The target is a nucleotide-binding domain-containing protein from Bacillales.

Target sequence: MIEKSALFGRNVRQTEEFIEHKFDVDIRYHLKIDCIVKQDGFRNKFLRNILRDKLPLKANKSLEFFITENEFETLSKDDEDNLYYEVYWKVLNRGEEAIRRDCIRGQIVRDKGTHKKFESTNFKGEHYVECYIVYKNVCVAKDRIKVPISTIN

Starting binder: MLYIKTITIEEFKKLYKLLKKAGAKLLSSPSKKGKYPNANFRLDGKVIFLMYDEEDNKVRIYVEDYKYN

Co-folded model of the target and the binder:
Amino acid sequence: MIEKSALFGRNVRQTEEFIEHKFDVDIRYHLKIDCIVKQDGFRNKFLRNILRDKLPLKANKSLEFFITENEFETLSKDDEDNLYYEVYWKVLNRGEEAIRRDCIRGQIVRDKGTHKKFESTNFKGEHYVECYIVYKNVCVAKDRIKVPISTIN
Amino acid sequence: MLYIKTITIEEFKKLYKLLKKAGAKLLSSPSKKGKYPNANFRLDGKVIFLMYDEEDNKVRIYVEDYKYN
């Protein structure tokens, strides 16, 4: 079902997927993600530090999301071959620009083996990124980070 | 976040072993099948990020205060 946004007065196509529709969910382990924010001519910054310091995140920057803590992975030293899991990412763009550009996204996509997700800041909005750990078809950990992209005052 | 140094993959392997011997707690690494040369450790109230960059095939070292939640 497509839910129409009153702000835009148009049909908004829902493309967002939900982890509980793809896997059983039993969150038992800690997972934490962050993001390296890159801009030519500037030092790299961690997104969580930008958000903590209440600094604006502008468009036209490169984003490298990565996992800072993965408890599930570090649990067992007794049988490392049995700790075999998959990583999934979801990037959700929110706001009127995402709707206007038909770029809400929100699909849950399997990691390519790097445990990293590369994105860029193209337009303002209250976006976010989620990461999931899936073991034997059960989502056992997840984390979300906000990606608020603003324009200059 | 404090950038420390960029190292080779060979140096990463040596540093990884040294951090484990020093009692650093492993917070994250790829799965064994991932095999990317990156890892995050906690040691003495700090997080040490060893972050592989595919573009130049090097590992960047960052350090930050560890915060419990």

All structures and binding changes described here come from computer predictions, with nothing measured in the lab.

## Step 1: M51L

M51L is predicted to be advantageous and becomes the reference. In the binder's fourth strand, Met51 lies against the target's Ile36 and Phe66, and leucine keeps both partners. A less flexible hydrophobic side chain may suit this nonpolar patch, although a new salt bridge from binder Asp53 to target Lys38 could also contribute.

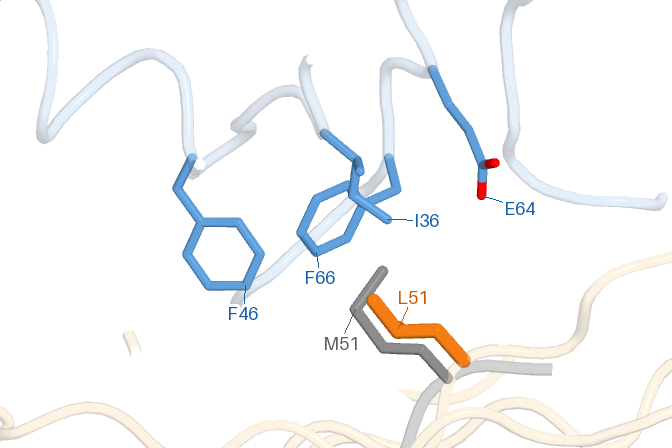
M51L beside target Ile36, Phe46, Glu64 and Phe66, with the old side chain gray, the new one orange and target residues blue. In every panel, a dashed line is a polar contact in that particular model; the text follows the consensus of the predictions, so the two can differ.

## Step 2: Y52F

Y52F is predicted to be tolerated but brings no gain, so the reference keeps tyrosine. This fourth-strand residue hydrogen bonds to target Lys116 through its backbone. Phenylalanine does the same, which suggests that the hydroxyl adds little.

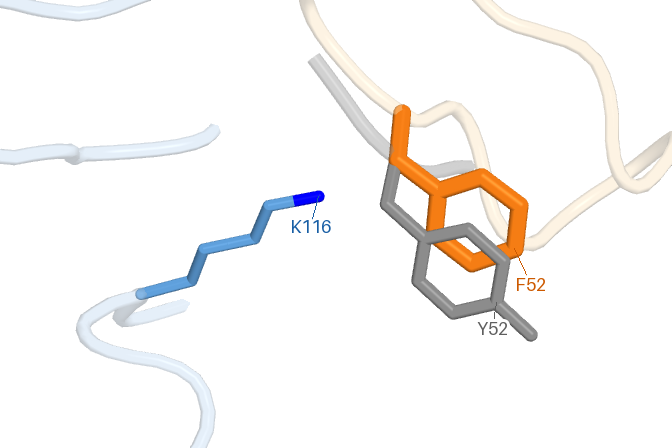
Y52F with target Lys116.

## Step 3: K20R, L27Q, F49M

Together, K20R, L27Q and F49M are predicted to be severely damaging and are dropped. The variant cannot be placed reliably on the target. In the reference, helical Lys20 has no lasting target contact, while Leu27 in the second strand touches target Glu69 and pairs its backbone with Asn70. Phe49, in the fourth strand, rests against target Phe46, Phe66 and Thr68. Losing the aromatic ring or disturbing the strand pairing could each be costly, but this step cannot separate them.

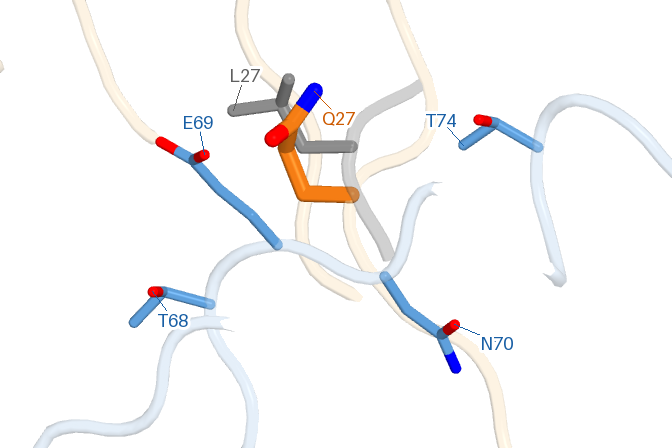
L27Q near target Thr68, Glu69, Asn70 and Thr74.

## Step 4: E54A

With E54A, predicted binding is essentially unchanged, and the reference stays. Glu54 sits in a binder loop and only grazes target Phe118. Alanine has no persistent contact, so the long acidic side chain appears dispensable at this stage.

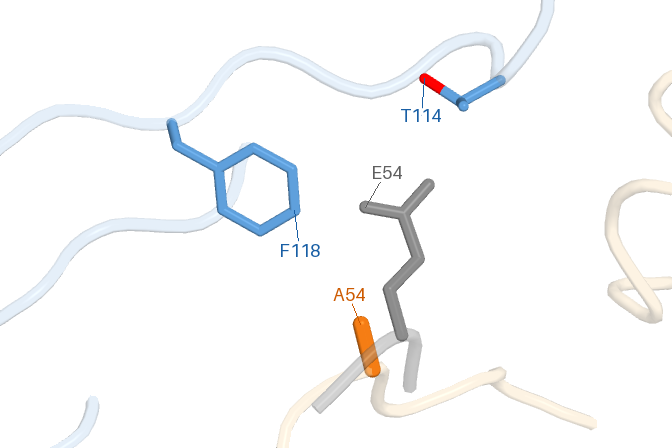
E54A near target Thr114 and Phe118.

## Step 5: E64D

The E64D variant is predicted to bind more tightly and takes over as the reference. In the binder's fifth strand, Glu64 touches target Phe46 and hydrogen bonds to Asn49, but it also brings a negative charge close to target Asp34. The shorter aspartate keeps the hydrogen bond without that close approach, probably easing repulsion.

The contact with Phe46 is lost from both binder Asp64 and Tyr62. Binder Tyr66 now lies against that ring and against Asp34, to which it also hydrogen bonds.

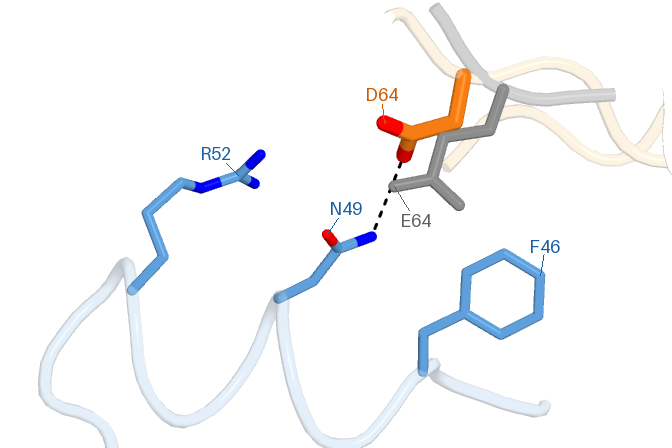
E64D with target Phe46, Asn49 and Arg52.

## Step 6: M1V, L27T, S28H

The combination of M1V, L27T and S28H is predicted to be tolerated, with no net benefit, and is not kept. The binder shifts on the target. At its N terminus, valine retains Met1's contact with target Phe46 but loses Asn44 and Lys45. In the second strand, Thr27 gives up the backbone pairing with target Asn70, while His28 forms hydrogen bonds to Asn70, Glu73 and His115 that serine did not. Binder Tyr66 also leaves target Asp34 and Phe46. The gains and losses seem to cancel.

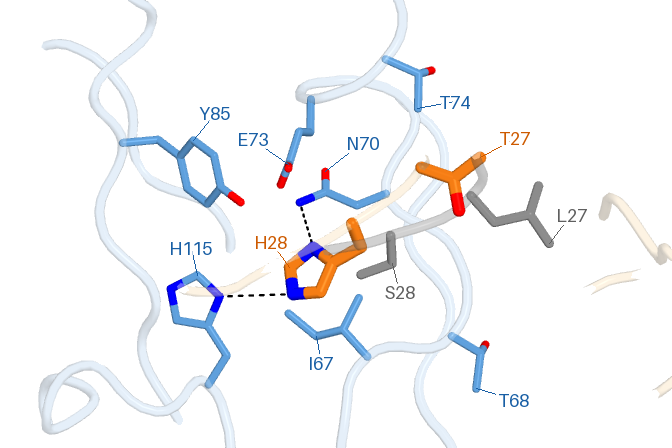
S28H and L27T among target Ile67, Thr68, Asn70, Glu73, Thr74, Tyr85 and His115.

## Step 7: M1Y

M1Y alone is predicted to be highly damaging and is discarded. Met1 lies along the target loop formed by Asn44, Lys45 and Phe46, whereas the tyrosine variant has no dependable binding arrangement. Since valine was accommodated alongside other mutations, the problem may be the bulk and rigidity of the ring.

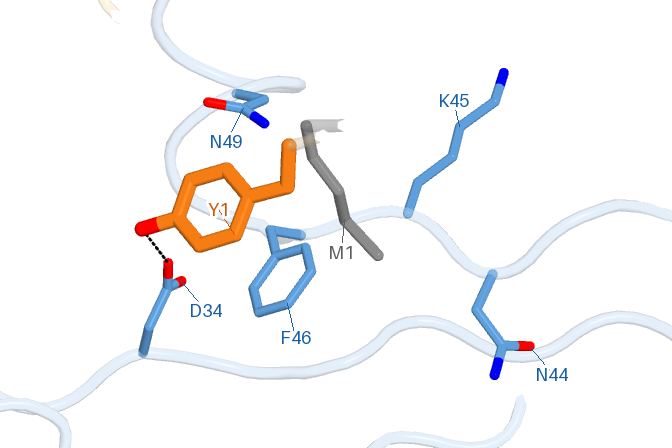
M1Y near target Asp34, Asn44, Lys45, Phe46 and Asn49.

## Step 8: L27F, Y36Q, Y68D

A variant carrying L27F, Y36Q and Y68D is predicted to bind far more weakly, so the reference stands. Its position on the target is uncertain. Besides altering the strand that pairs with target Asn70, it removes binder loop tyrosines: Tyr36 touches target Thr114 and Lys116, and Tyr68 lies against Arg48 and Arg52 while hydrogen bonding to Asn49 and Arg52. Smaller polar residues probably cannot cover the same surface, though no single mutation can be blamed.

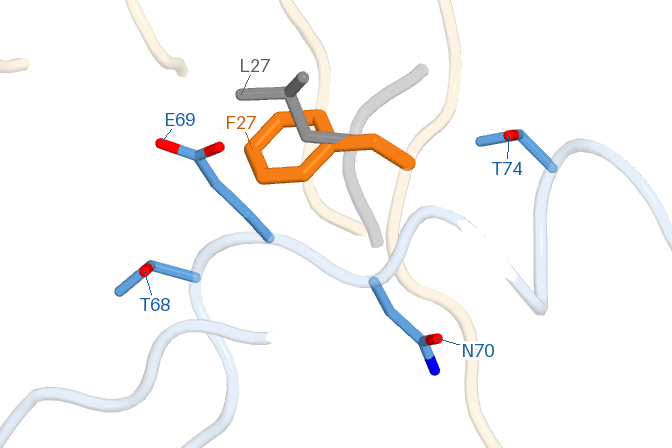
L27F near target Thr68, Glu69, Asn70 and Thr74.

## Step 9: L27V, E54M, D64S

L27V, E54M and D64S are jointly predicted to be very damaging and are set aside. No trustworthy complex emerges. In the current reference, binder Glu54 forms a salt bridge with target Lys116, which methionine cannot make. Serine may be too short to replace Asp64's hydrogen bond to target Asn49, and valine changes the side chain lying against target Glu69. Their separate effects are unknown.

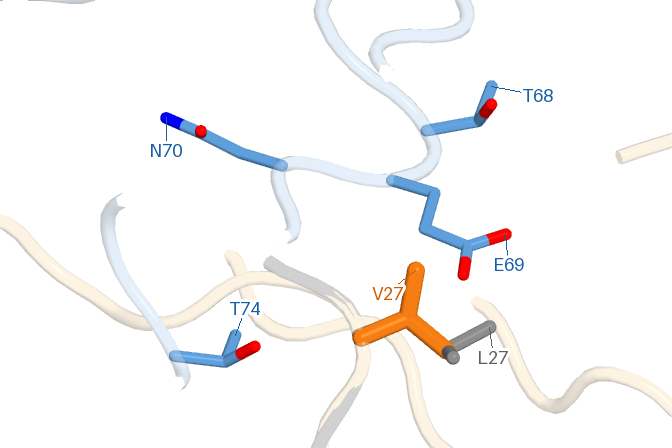
L27V, with the variant overlaid on the earlier design's pose, near target Thr68, Glu69, Asn70 and Thr74.

## Step 10: K33W

K33W is predicted to weaken binding and is not adopted. Lys33, in a binder loop, has no regular partner, while tryptophan reaches target Asn82, Leu83 and Tyr84. Elsewhere, binder Ser29 loses its backbone hydrogen bond to target Glu73, Pro30 leaves His115, and Leu51 leaves Ile36. Accommodating the large ring may pull the binder away from more useful contacts.

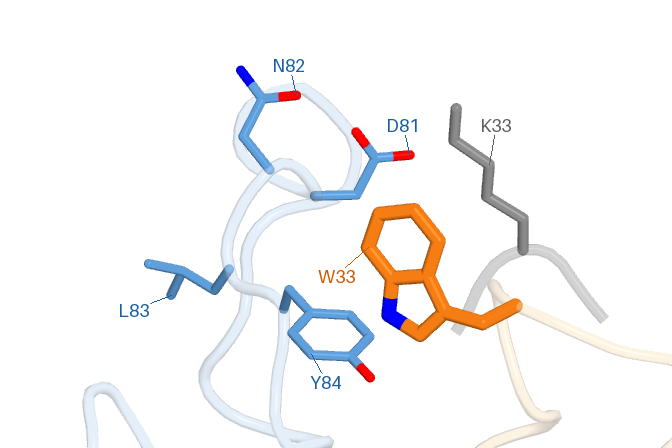
K33W, with the old binder overlaid on the new pose, beside target Asp81, Asn82, Leu83 and Tyr84.

## Step 11: K20Y, K32Y, Y66S

Predicted binding is much weaker with K20Y, K32Y and Y66S, and none is retained. In this reference, binder Lys20 forms a salt bridge with target Asp78, and the loop residue Lys32 hydrogen bonds to target Ser76. Neither new tyrosine finds a stable partner. Binder Ser66 hydrogen bonds to target Arg52 but gives up Tyr66's contacts with Asp34, Phe46 and Thr68. Binder Tyr68 also loses its hold on the target helix, so the damage could have several sources.

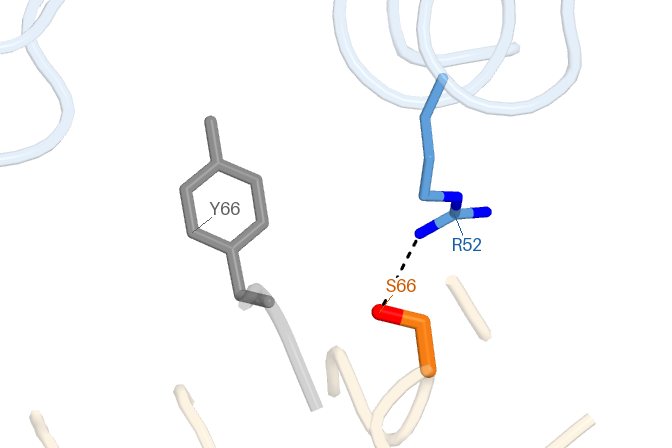
Y66S, with the old binder overlaid on the new pose, beside target Arg52.

## Step 12: L27S, N40S, Y66H

The set L27S, N40S and Y66H is predicted to be strongly damaging, leaving the reference unchanged. The way this variant binds is unresolved. Asn40, in the binder's third strand, normally hydrogen bonds to the backbone of target Ile67 and Thr68, which serine may not reach. The other mutations shrink the side chains against target Glu69 and Phe46. All are plausible contributors.

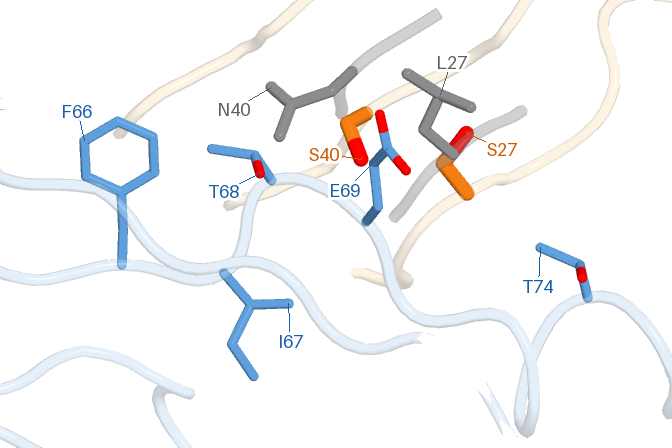
L27S and N40S near target Phe66, Ile67, Thr68, Glu69 and Thr74.

## Step 13: Y66K

Y66K is predicted to make binding far weaker and is rejected. Lysine might seem a natural partner for target Asp34, yet it makes no sustained contact. Tyrosine supplies both a hydrogen bond to Asp34 and a broad ring against Phe46 and Thr68, and this site seems to favor that combination. Binder Tyr68 also loses target Arg48, and a new salt bridge from binder Arg42 to target Glu69 does not make up the difference.

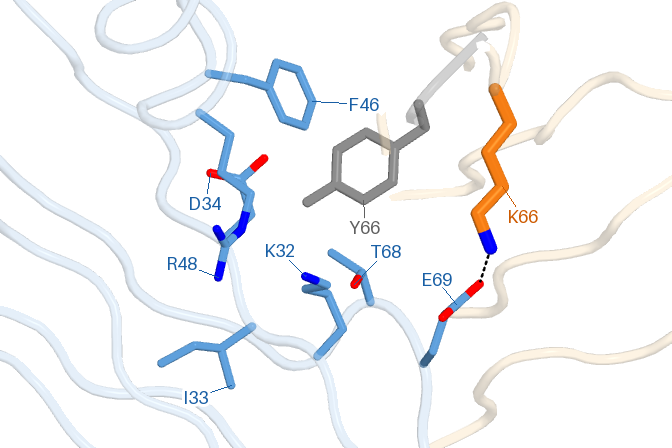
Y66K among target Lys32, Ile33, Asp34, Phe46, Arg48, Thr68 and Glu69.

## Step 14: Y68E

Y68E is predicted to be damaging, so tyrosine stays. Glutamate could in principle pair with target Arg48 or Arg52, but it holds neither and also loses the hydrogen bond to Asn49. Nearby, binder Tyr66 comes away from target Asp34 and Phe46. The Tyr68 ring may therefore help seat the whole C-terminal loop.

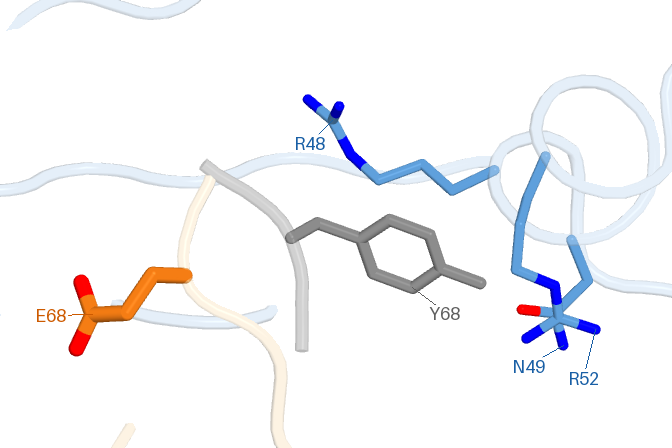
Y68E near target Arg48, Asn49 and Arg52.

## Step 15: F49L

The F49L variant is predicted to bind much more weakly and is not carried forward. Leucine still touches target Phe46 and Phe66 but loses Thr68. The binder shifts, separating its Met1 from target Asn44 and Lys45, and its Tyr36 from Lys116. Hydrophobicity alone appears insufficient, and the flat ring probably helps set the binder's orientation. This also makes F49M a likely contributor in step 3.

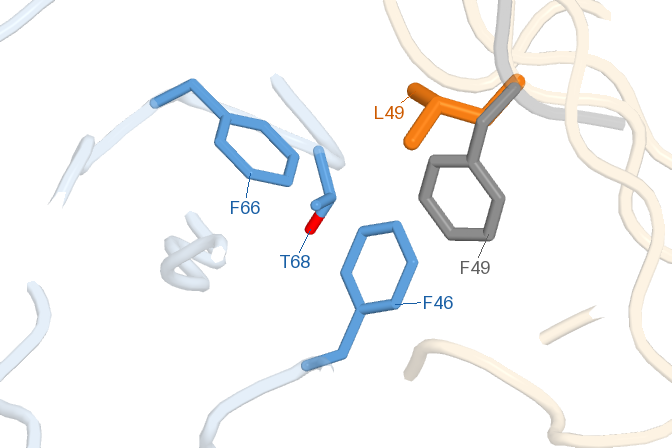
F49L with target Phe46, Phe66 and Thr68.

## Step 16: P30I, L43F, D56K

Taken together, P30I, L43F and D56K are predicted to be advantageous, giving a new reference. In the loop after the binder's second strand, Pro30 touches target His115, and isoleucine extends that contact to Thr114. Positions 43, in the third strand, and 56, in a loop, have no regular target partners before or after.

Binder Arg60 gains a salt bridge with target Glu64, Lys33 meets Asp79, and Glu54 meets Thr114. Meanwhile, binder Tyr36 leaves target Thr114 and Lys116, and Leu51 leaves Ile36. Ile30 offers the most direct explanation, but indirect effects of the other mutations could matter as much.

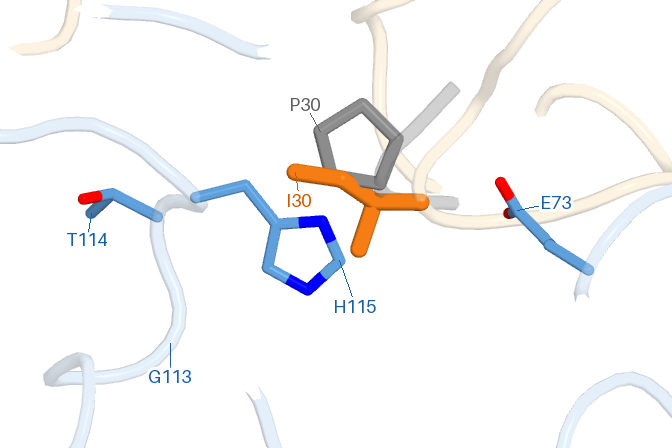
P30I with target Glu73, Gly113, Thr114 and His115.

## Step 17: S29Y, I30V, R60V

Combining S29Y, I30V and R60V is predicted to be deeply damaging, and the reference is kept. Tyrosine replaces binder Ser29's hydrogen bond to target Glu73 with only glancing contact. Val30 keeps target His115 but loses Thr114. In the fifth strand, Val60 gives up the salt bridge to target Glu64, although it also removes a positive charge near Lys116. Binder Lys32 loses its bond to target Ser76 too, so the cost may be spread over several sites.

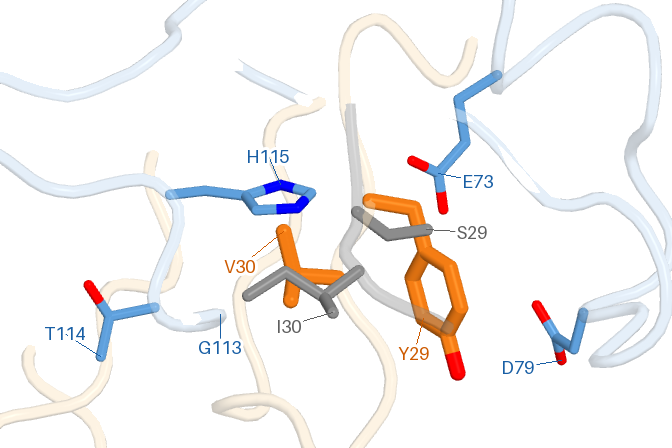
I30V and S29Y near target Glu73, Asp79, Gly113, Thr114 and His115.

## Step 18: L26I, D53N, Y68R

L26I, D53N and Y68R are predicted to weaken binding sharply and are left out. The variant has no credible placement. In the reference, the binder's strand residues Leu26 and Asp53 rest against target Thr74 and brush Lys116, respectively. Binder Tyr68 now lies against target Lys32, so arginine could introduce repulsion there, but the mutations are not tested separately.

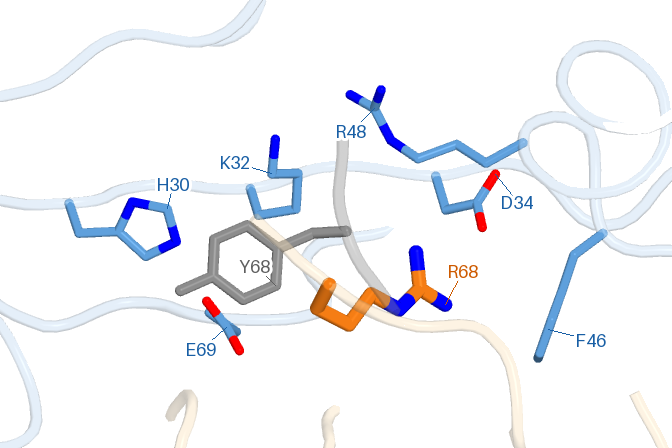
Y68R, with the variant overlaid on the earlier design's pose, near target His30, Lys32, Asp34, Phe46, Arg48 and Glu69.

## The resulting design

The best design comes from step 16 and carries P30I, L43F, M51L, D56K and E64D. It is predicted to bind far more tightly than the starting binder, with a confidently modelled interface.

Final binder: MLYIKTITIEEFKKLYKLLKKAGAKLLSSISKKGKYPNANFRFDGKVIFLLYDEEKNKVRIYVDDYKYN

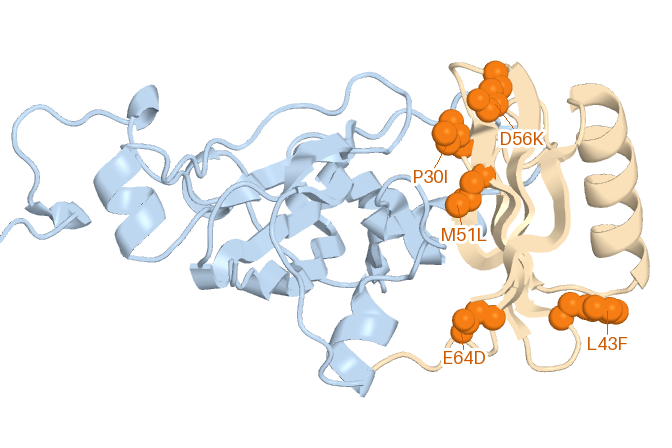
The final complex, with the target pale blue, the binder pale orange and side chains that differ from the start as orange spheres.

The predictions favor hydrophobic cover for target Phe46 and Phe66, provided by an aromatic Phe49, a leucine at binder position 51 and a slender Met1. Near target Asp34, they favor Tyr66 for its ring and hydroxyl, and the shorter Asp64 for hydrogen bonding to Asn49. Tyrosine is also preferred at binder position 68.

Along target Ile67 to Thr74, the favored design keeps Leu27's backbone pairing and the hydrogen bonds from Asn40 and Ser29. Binder Ile30 against target Thr114 and His115, Lys32 at Ser76, and Arg60 at Glu64 complete the interface. The evidence for these positions comes only from combined mutations and modelled contacts.

The predictions argue against tyrosine at binder position 1, tryptophan at 33 and leucine at 49. They also disfavor trading Tyr66 for lysine or Tyr68 for glutamate, even with an opposite charge nearby on the target.